A binder at this site had to cover exposed aromatic and aliphatic side chains while accommodating the charged groups around them, several of them carboxylates on a single helix. The target was a methylated-DNA--[protein]-cysteine S-methyltransferase from Planctomycetota, and the binder was a 68-residue miniprotein. All structures and effects on binding described here were computed, not measured.

Target sequence: MAKSSDSPLFFAVFTTAWGPMGAVGGEQGLRRIVLPHYQTGDLVDLLQWDSPSAVRDDERFEVLRSLSRDYFNGRAVDFSDIACELPSEKTFAGKVLQACRDIPYGRTRGYRELAMSLNRPDAARAVAASLGKNPLPLVVPCHRVIYADGRPGGFSAAGGAELKIRMLALEKKQPG

Starting binder: MDDEDLTPEERRRRRRRARRREEFGERMPEVLRRFRRRHGDSPEARRRELDLMMEMIAYAEYADDADD

Backbone model:
């Protein structure tokens, strides 16, 4: 039997109100999300670059696709039930991503606040670094982590801080 | 760091990283040629090309760290 690392991977491209979005995943859940920023051809090239063995099947990830379309139409959605391939929660990075995943739609938390919640009060910079490597933006809502003074900070997803600001503004229009 | 100082798992991880970087160099020119055919060379096209390159680099770095 094949190991989980040898399991088939698929990628999908699908439309949202903000443009085409992409995802990669397999039996272990979602591995990669690319938020709306690239035109379709560039997005396909990027997804194939990231996962050369992945086969395109745009009918995959139906729950993700449905929730993502609702989200970009301004609806409060909950991605918590989507299976994800993330670092183990035994690691610092895994703990950070899981704590981020718990931030509800329309709410924000500070980088230092997250570090404190992990009993690492001096680790705000390390929290930011872990969030900067988040492979599953939106589902792991790193756009909801900001500085205490309200500045958005960086964003790992394509589009950078501008996309993060748009997502935060979208969520303020329809608070959850 | 010398190879003789690495555990077997560390050596496997180092080989995977090296392969990803080699594939980066082999494949990047073709990806960029396709991008430039689609978009030309306006200032906006150059900004989006940089975004694409940075995204590809960032995911490679995540994959390196996730091998642990």

In the starting model, the binder's first helix set F24, R27 and M28 against target W49, while its R34 and R38 paired with target aspartates. The second helix lay across target Y38, L46 and R32 and reached K133. Each variant was compared with the parent, the best design up to that point.

R34->Y likely disfavored complex formation. In the parent, this first-helix arginine formed a salt bridge with target D45, whereas the variant could not be placed reliably on the target. Tyrosine has no positive charge to offer a carboxylate, which probably explains the setback. The parent was kept.

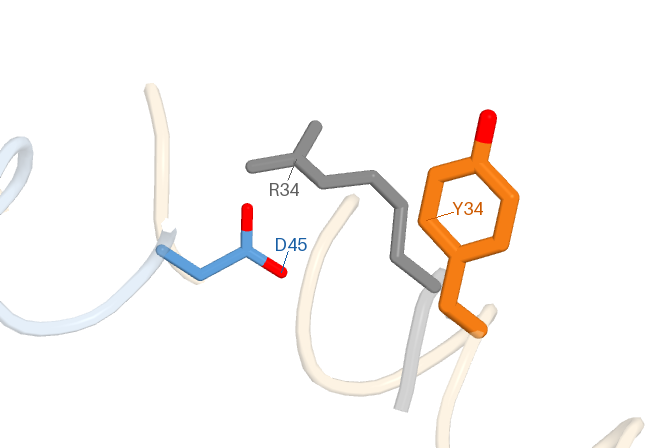
R34->Y near target D45, overlaid on the parent's pose, with the old side chain gray, the new one orange and the target blue. Only one of the repeated predictions is pictured each time, with dashes for its possible hydrogen bonds; the text counts only contacts that most of the models share.

Introduced into the binder, F35->A improved the predicted affinity. The phenyl ring, also on the first helix, had rested against target D42. Alanine only grazed that residue, and binder L52 now packed against it. A large nonpolar ring is a poor neighbor for a carboxylate, and trimming it may have let the helices settle closer. This variant became the parent.

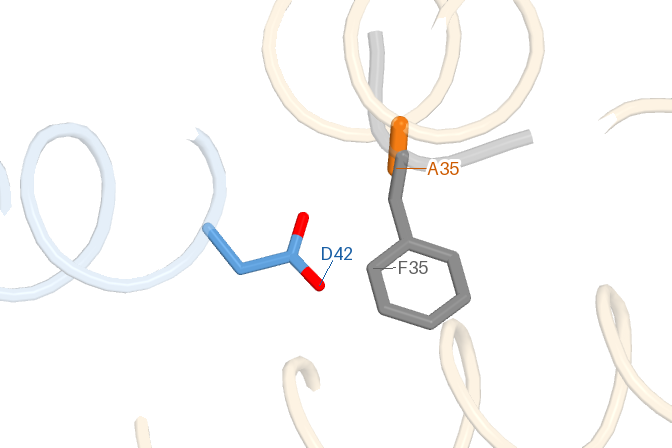
F35->A beside target D42.

With E55->Q, predicted target binding was greatly enhanced. The glutamate, on the second helix, had formed a salt bridge with target R32 and touched Y38 and L46. Glutamine kept only the L46 contact. Nearby, binder V31 came against target D45, D51 gained a hydrogen bond to Y38, and L52 took up packing on L46 as M56 left it. Burying a charge beside nonpolar groups on an acidic surface may have cost more than the salt bridge repaid. The change was carried forward.

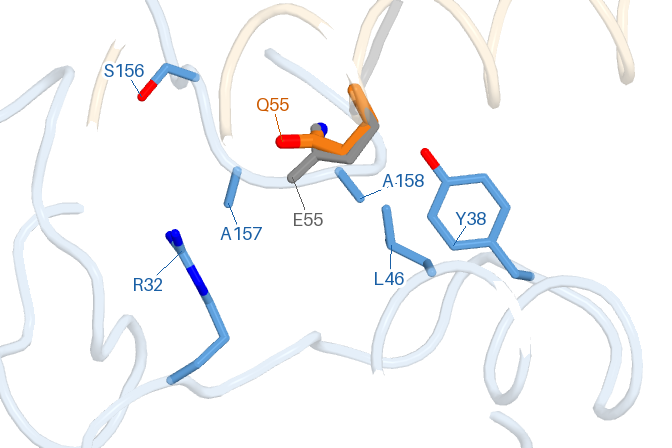
E55->Q among target R32, Y38, L46 and S156 to A158.

In the A63->L variant, the modelled interaction was weakened. Neither side chain at this second-helix position made lasting contact with the target, but other contacts shifted. Binder V31 moved from target D45 to W49, Q55 reached S156 and A158, D51 stopped packing on H37, and M56 lost its backbone hydrogen bond to W49. The effect was presumably indirect, and the parent stayed.

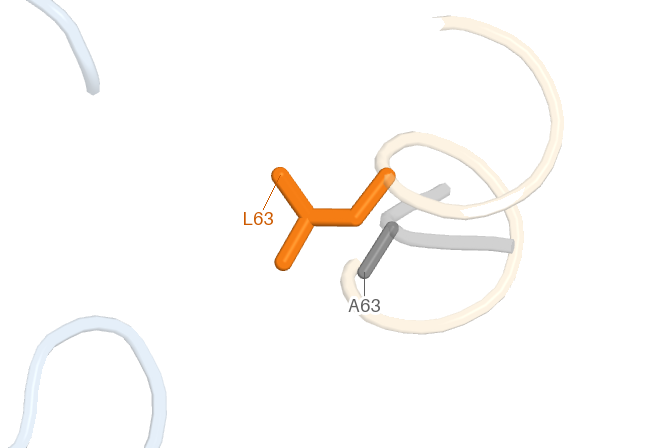
A63->L, with no target residue close enough to be drawn.

F24->Y likely left complex formation about the same. Both rings packed against target W49 from the first helix, and the added hydroxyl found no partner. Elsewhere, binder H39 lost a hydrogen bond to target Q39. Either aromatic ring seemed adequate, and phenylalanine was retained.

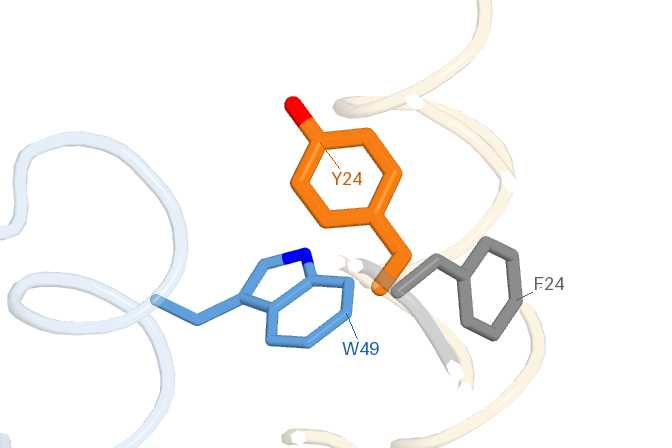
F24->Y against target W49.

Introduced together, R27->Y + R38->S + L52->N severely compromised the predicted affinity, and no dependable complex emerged. In the parent, R27 lay on target W49 and hydrogen-bonded to the backbone of Q48 and W49. R38 formed salt bridges with D42 and D45, and L52 packed against Y38, D42 and L46. The variant removed positive charge and made a nonpolar contact polar, so no single change could be blamed. It was set aside.

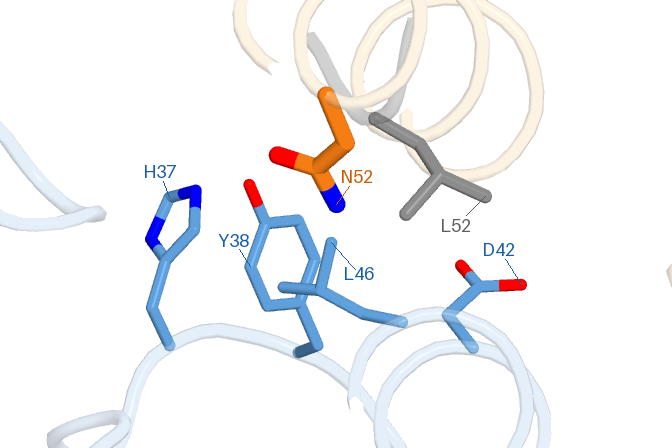
L52->N, overlaid on the parent's pose, near target H37, Y38, D42 and L46.

With Y59->R, expected binding was sharply diminished. The tyrosine had extended from the second helix across target R32, V34, L46 and D50, while the arginine variant had no reliable binding mode. Arginine could in principle pair with D50, but it would also bring positive charge near R32 and cover the nonpolar residues less well. Tyrosine was kept.

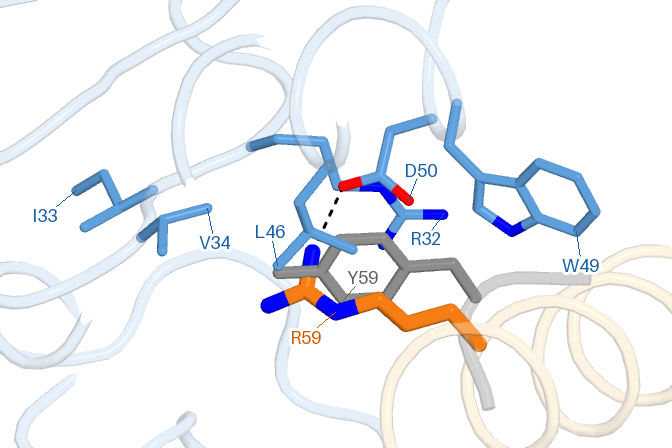
Y59->R near target R32, V34, L46 and D50.

In the Q55->Y variant, the predicted interaction was greatly weakened. The ring touched more of the target than glutamine had, adding Y38, A157 and A158 to L46. However, binder D51 lost its hydrogen bond to target Y38, and L52 lost its packing on L46. Both contacts had appeared with E55->Q, suggesting that the bulky ring displaced useful neighbors. Glutamine remained.

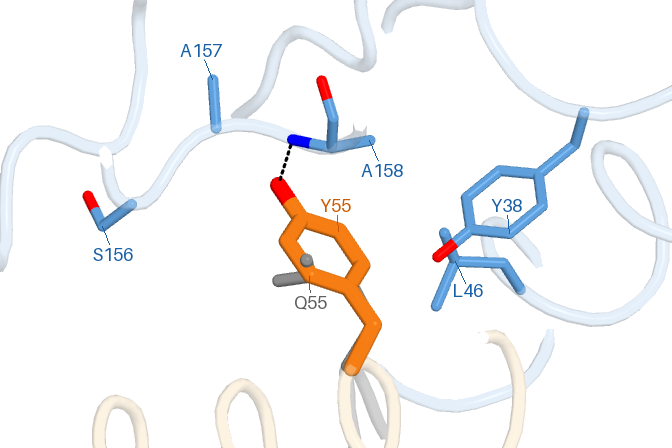
Q55->Y among target Y38, L46 and S156 to A158.

E30->D + H39->N + D64->A likely had little net effect on complex formation. Positions 30 and 64 had no persistent target contacts before or after. On the first helix, H39 had packed against and hydrogen-bonded to target Q39 and D42, and asparagine kept just the hydrogen bond to D42. The Q39 contact therefore looked dispensable, but the parent was unchanged.

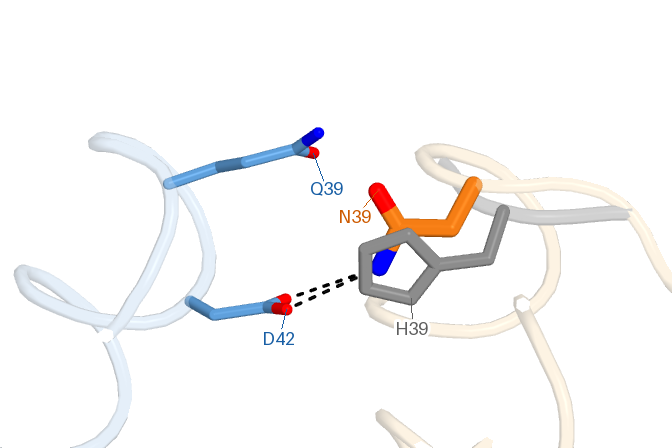
H39->N beside target Q39 and D42.

Introduced into the binder, R27->Y + D51->N + M56->G gave a far poorer predicted affinity and no trustworthy pose. R27 and M56 had both packed on target W49, and D51 had hydrogen-bonded to H37 and Y38. Glycine removes the packing side chain and tends to destabilize a helix, while tyrosine cannot reproduce arginine's hydrogen bonding. Any of the three changes could have contributed, and none was adopted.

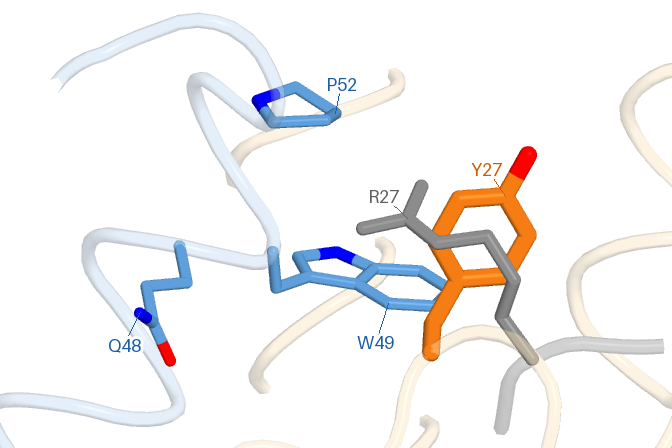
R27->Y, overlaid on the parent's pose, near target Q48, W49 and P52.

With R27->Y + R38->K + Q55->I, computed binding was again heavily diminished, leaving the pose uncertain. Lysine preserved the charge at position 38 but might span target D42 and D45 less well than arginine. Isoleucine put a branched, nonpolar group where glutamine had met target L46. R27->Y had now recurred in strongly disfavored variants, though never alone, so its role remained unproven. The parent stood.

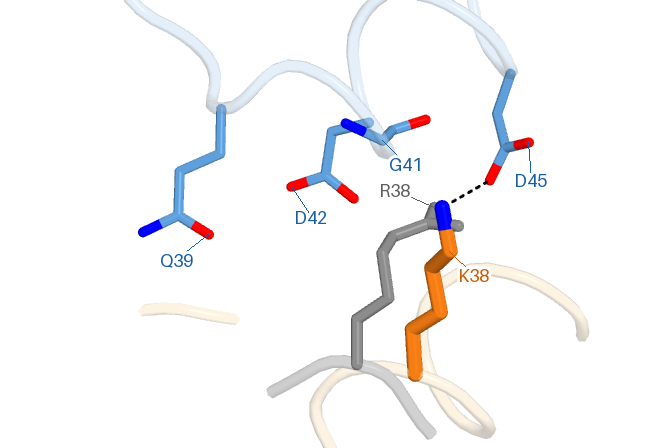
R38->K near target Q39, G41, D42 and D45.

In the R34->Y + L52->D + M56->F variant, the modelled interaction was much weaker, with no credible placement on the target. R34->Y, which removed the charge facing target D45, had already been unfavorable alone. Aspartate at position 52 would probably repel target D42 and cover L46 poorly, and phenylalanine might fit against W49 less readily than flexible methionine. The variant was dropped.

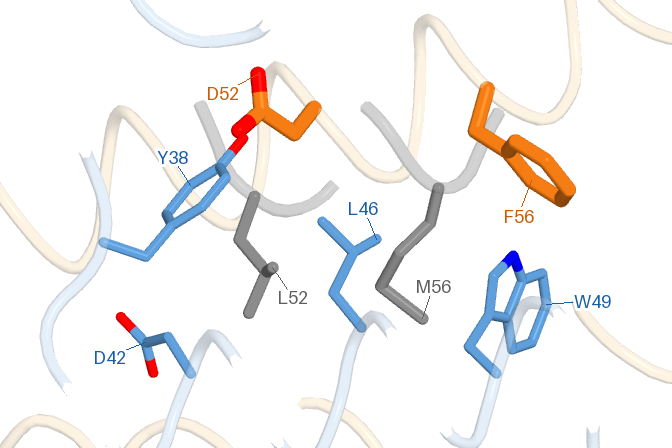
L52->D + M56->F, overlaid on the parent's pose, near target Y38, D42, L46 and W49.

R34->P + A35->P + D65->N likely disfavored complex formation strongly, and the bound arrangement was unresolved. Consecutive prolines would be expected to break the first helix where it faced target D42 and D45. The changes also removed the charges that paired R34 with target D45 and D65 with target K133. These effects could not be separated, and the parent was retained.

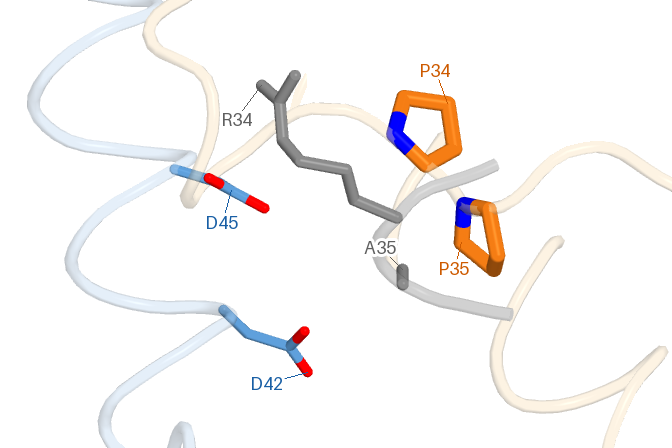
R34->P + A35->P, overlaid on the parent's pose, near target D42 and D45.

Introduced together, R12->E + H39->N + D68->R improved the predicted affinity. N39 again kept the hydrogen bond to target D42 and gave up Q39. Neither position 12, in an arginine-rich stretch of the first helix, nor position 68, at the C terminus, held a steady target contact. Since H39->N had been part of a neutral variant, the charge reversals may have helped indirectly, but the contacts did not explain the gain. All three were carried forward.

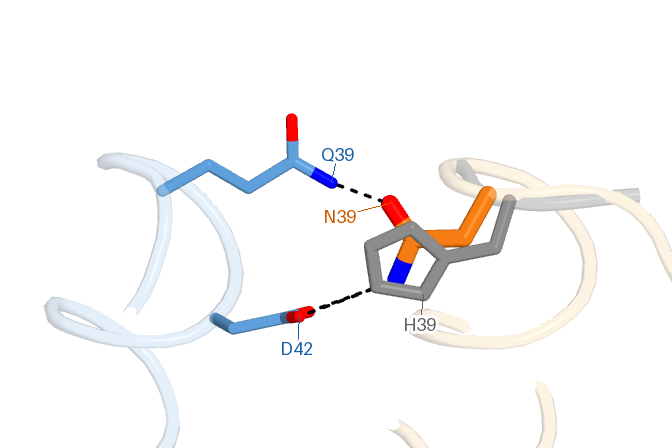
H39->N with target Q39 and D42.

With R34->K, predicted binding was essentially preserved. Lysine kept the salt bridge to target D45, supporting the inference from R34->Y that positive charge mattered here. Binder R27 lost its hydrogen bond to target Q48 and V31 left D45, while Q55 gained a hydrogen bond to the A158 backbone and D51 bonded to Y38 through backbone instead. Arginine was kept.

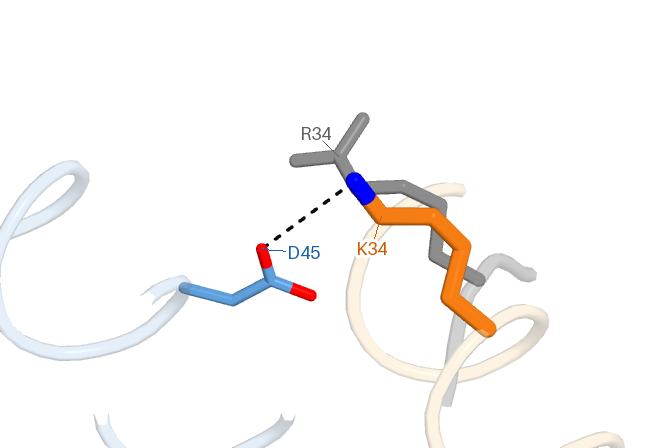
R34->K beside target D45.

The best design carried R12->E + F35->A + H39->N + E55->Q + D68->R. It was predicted to bind far better than the starting binder, with a confidently modelled interface.

Final binder: MDDEDLTPEERERRRRRARRREEFGERMPEVLRRARRRNGDSPEARRRELDLMMQMIAYAEYADDADR

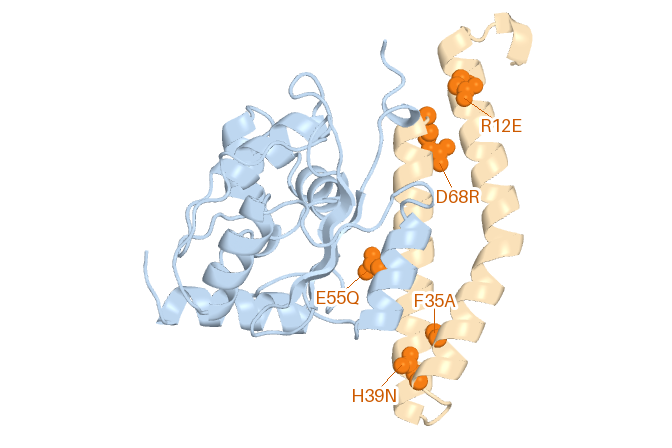
The final complex, with the target pale blue, the binder pale orange and side chains that differ from the start shown as orange spheres.

For this target, the predictions favored positive charge facing D42 and D45, with arginine or lysine at binder position 34 and a small residue at 35. On the second helix, they favored neutral glutamine at 55 over glutamate or bulky tyrosine, and tyrosine over arginine at 59, against target V34 and L46. Target W49 accepted either phenylalanine or tyrosine at binder position 24.

The best model also relied on binder R27 and M56 at W49, R38 at the aspartates, L52 on Y38 and L46, D51 at H37 and Y38, and D65 at K133, although these were changed only in combinations. The predictions argued against prolines within the first helix, leucine at 63, and replacing several interface residues at once. They also cautioned against judging a side chain by its own contacts, since giving up a salt bridge at position 55 brought the largest predicted gain.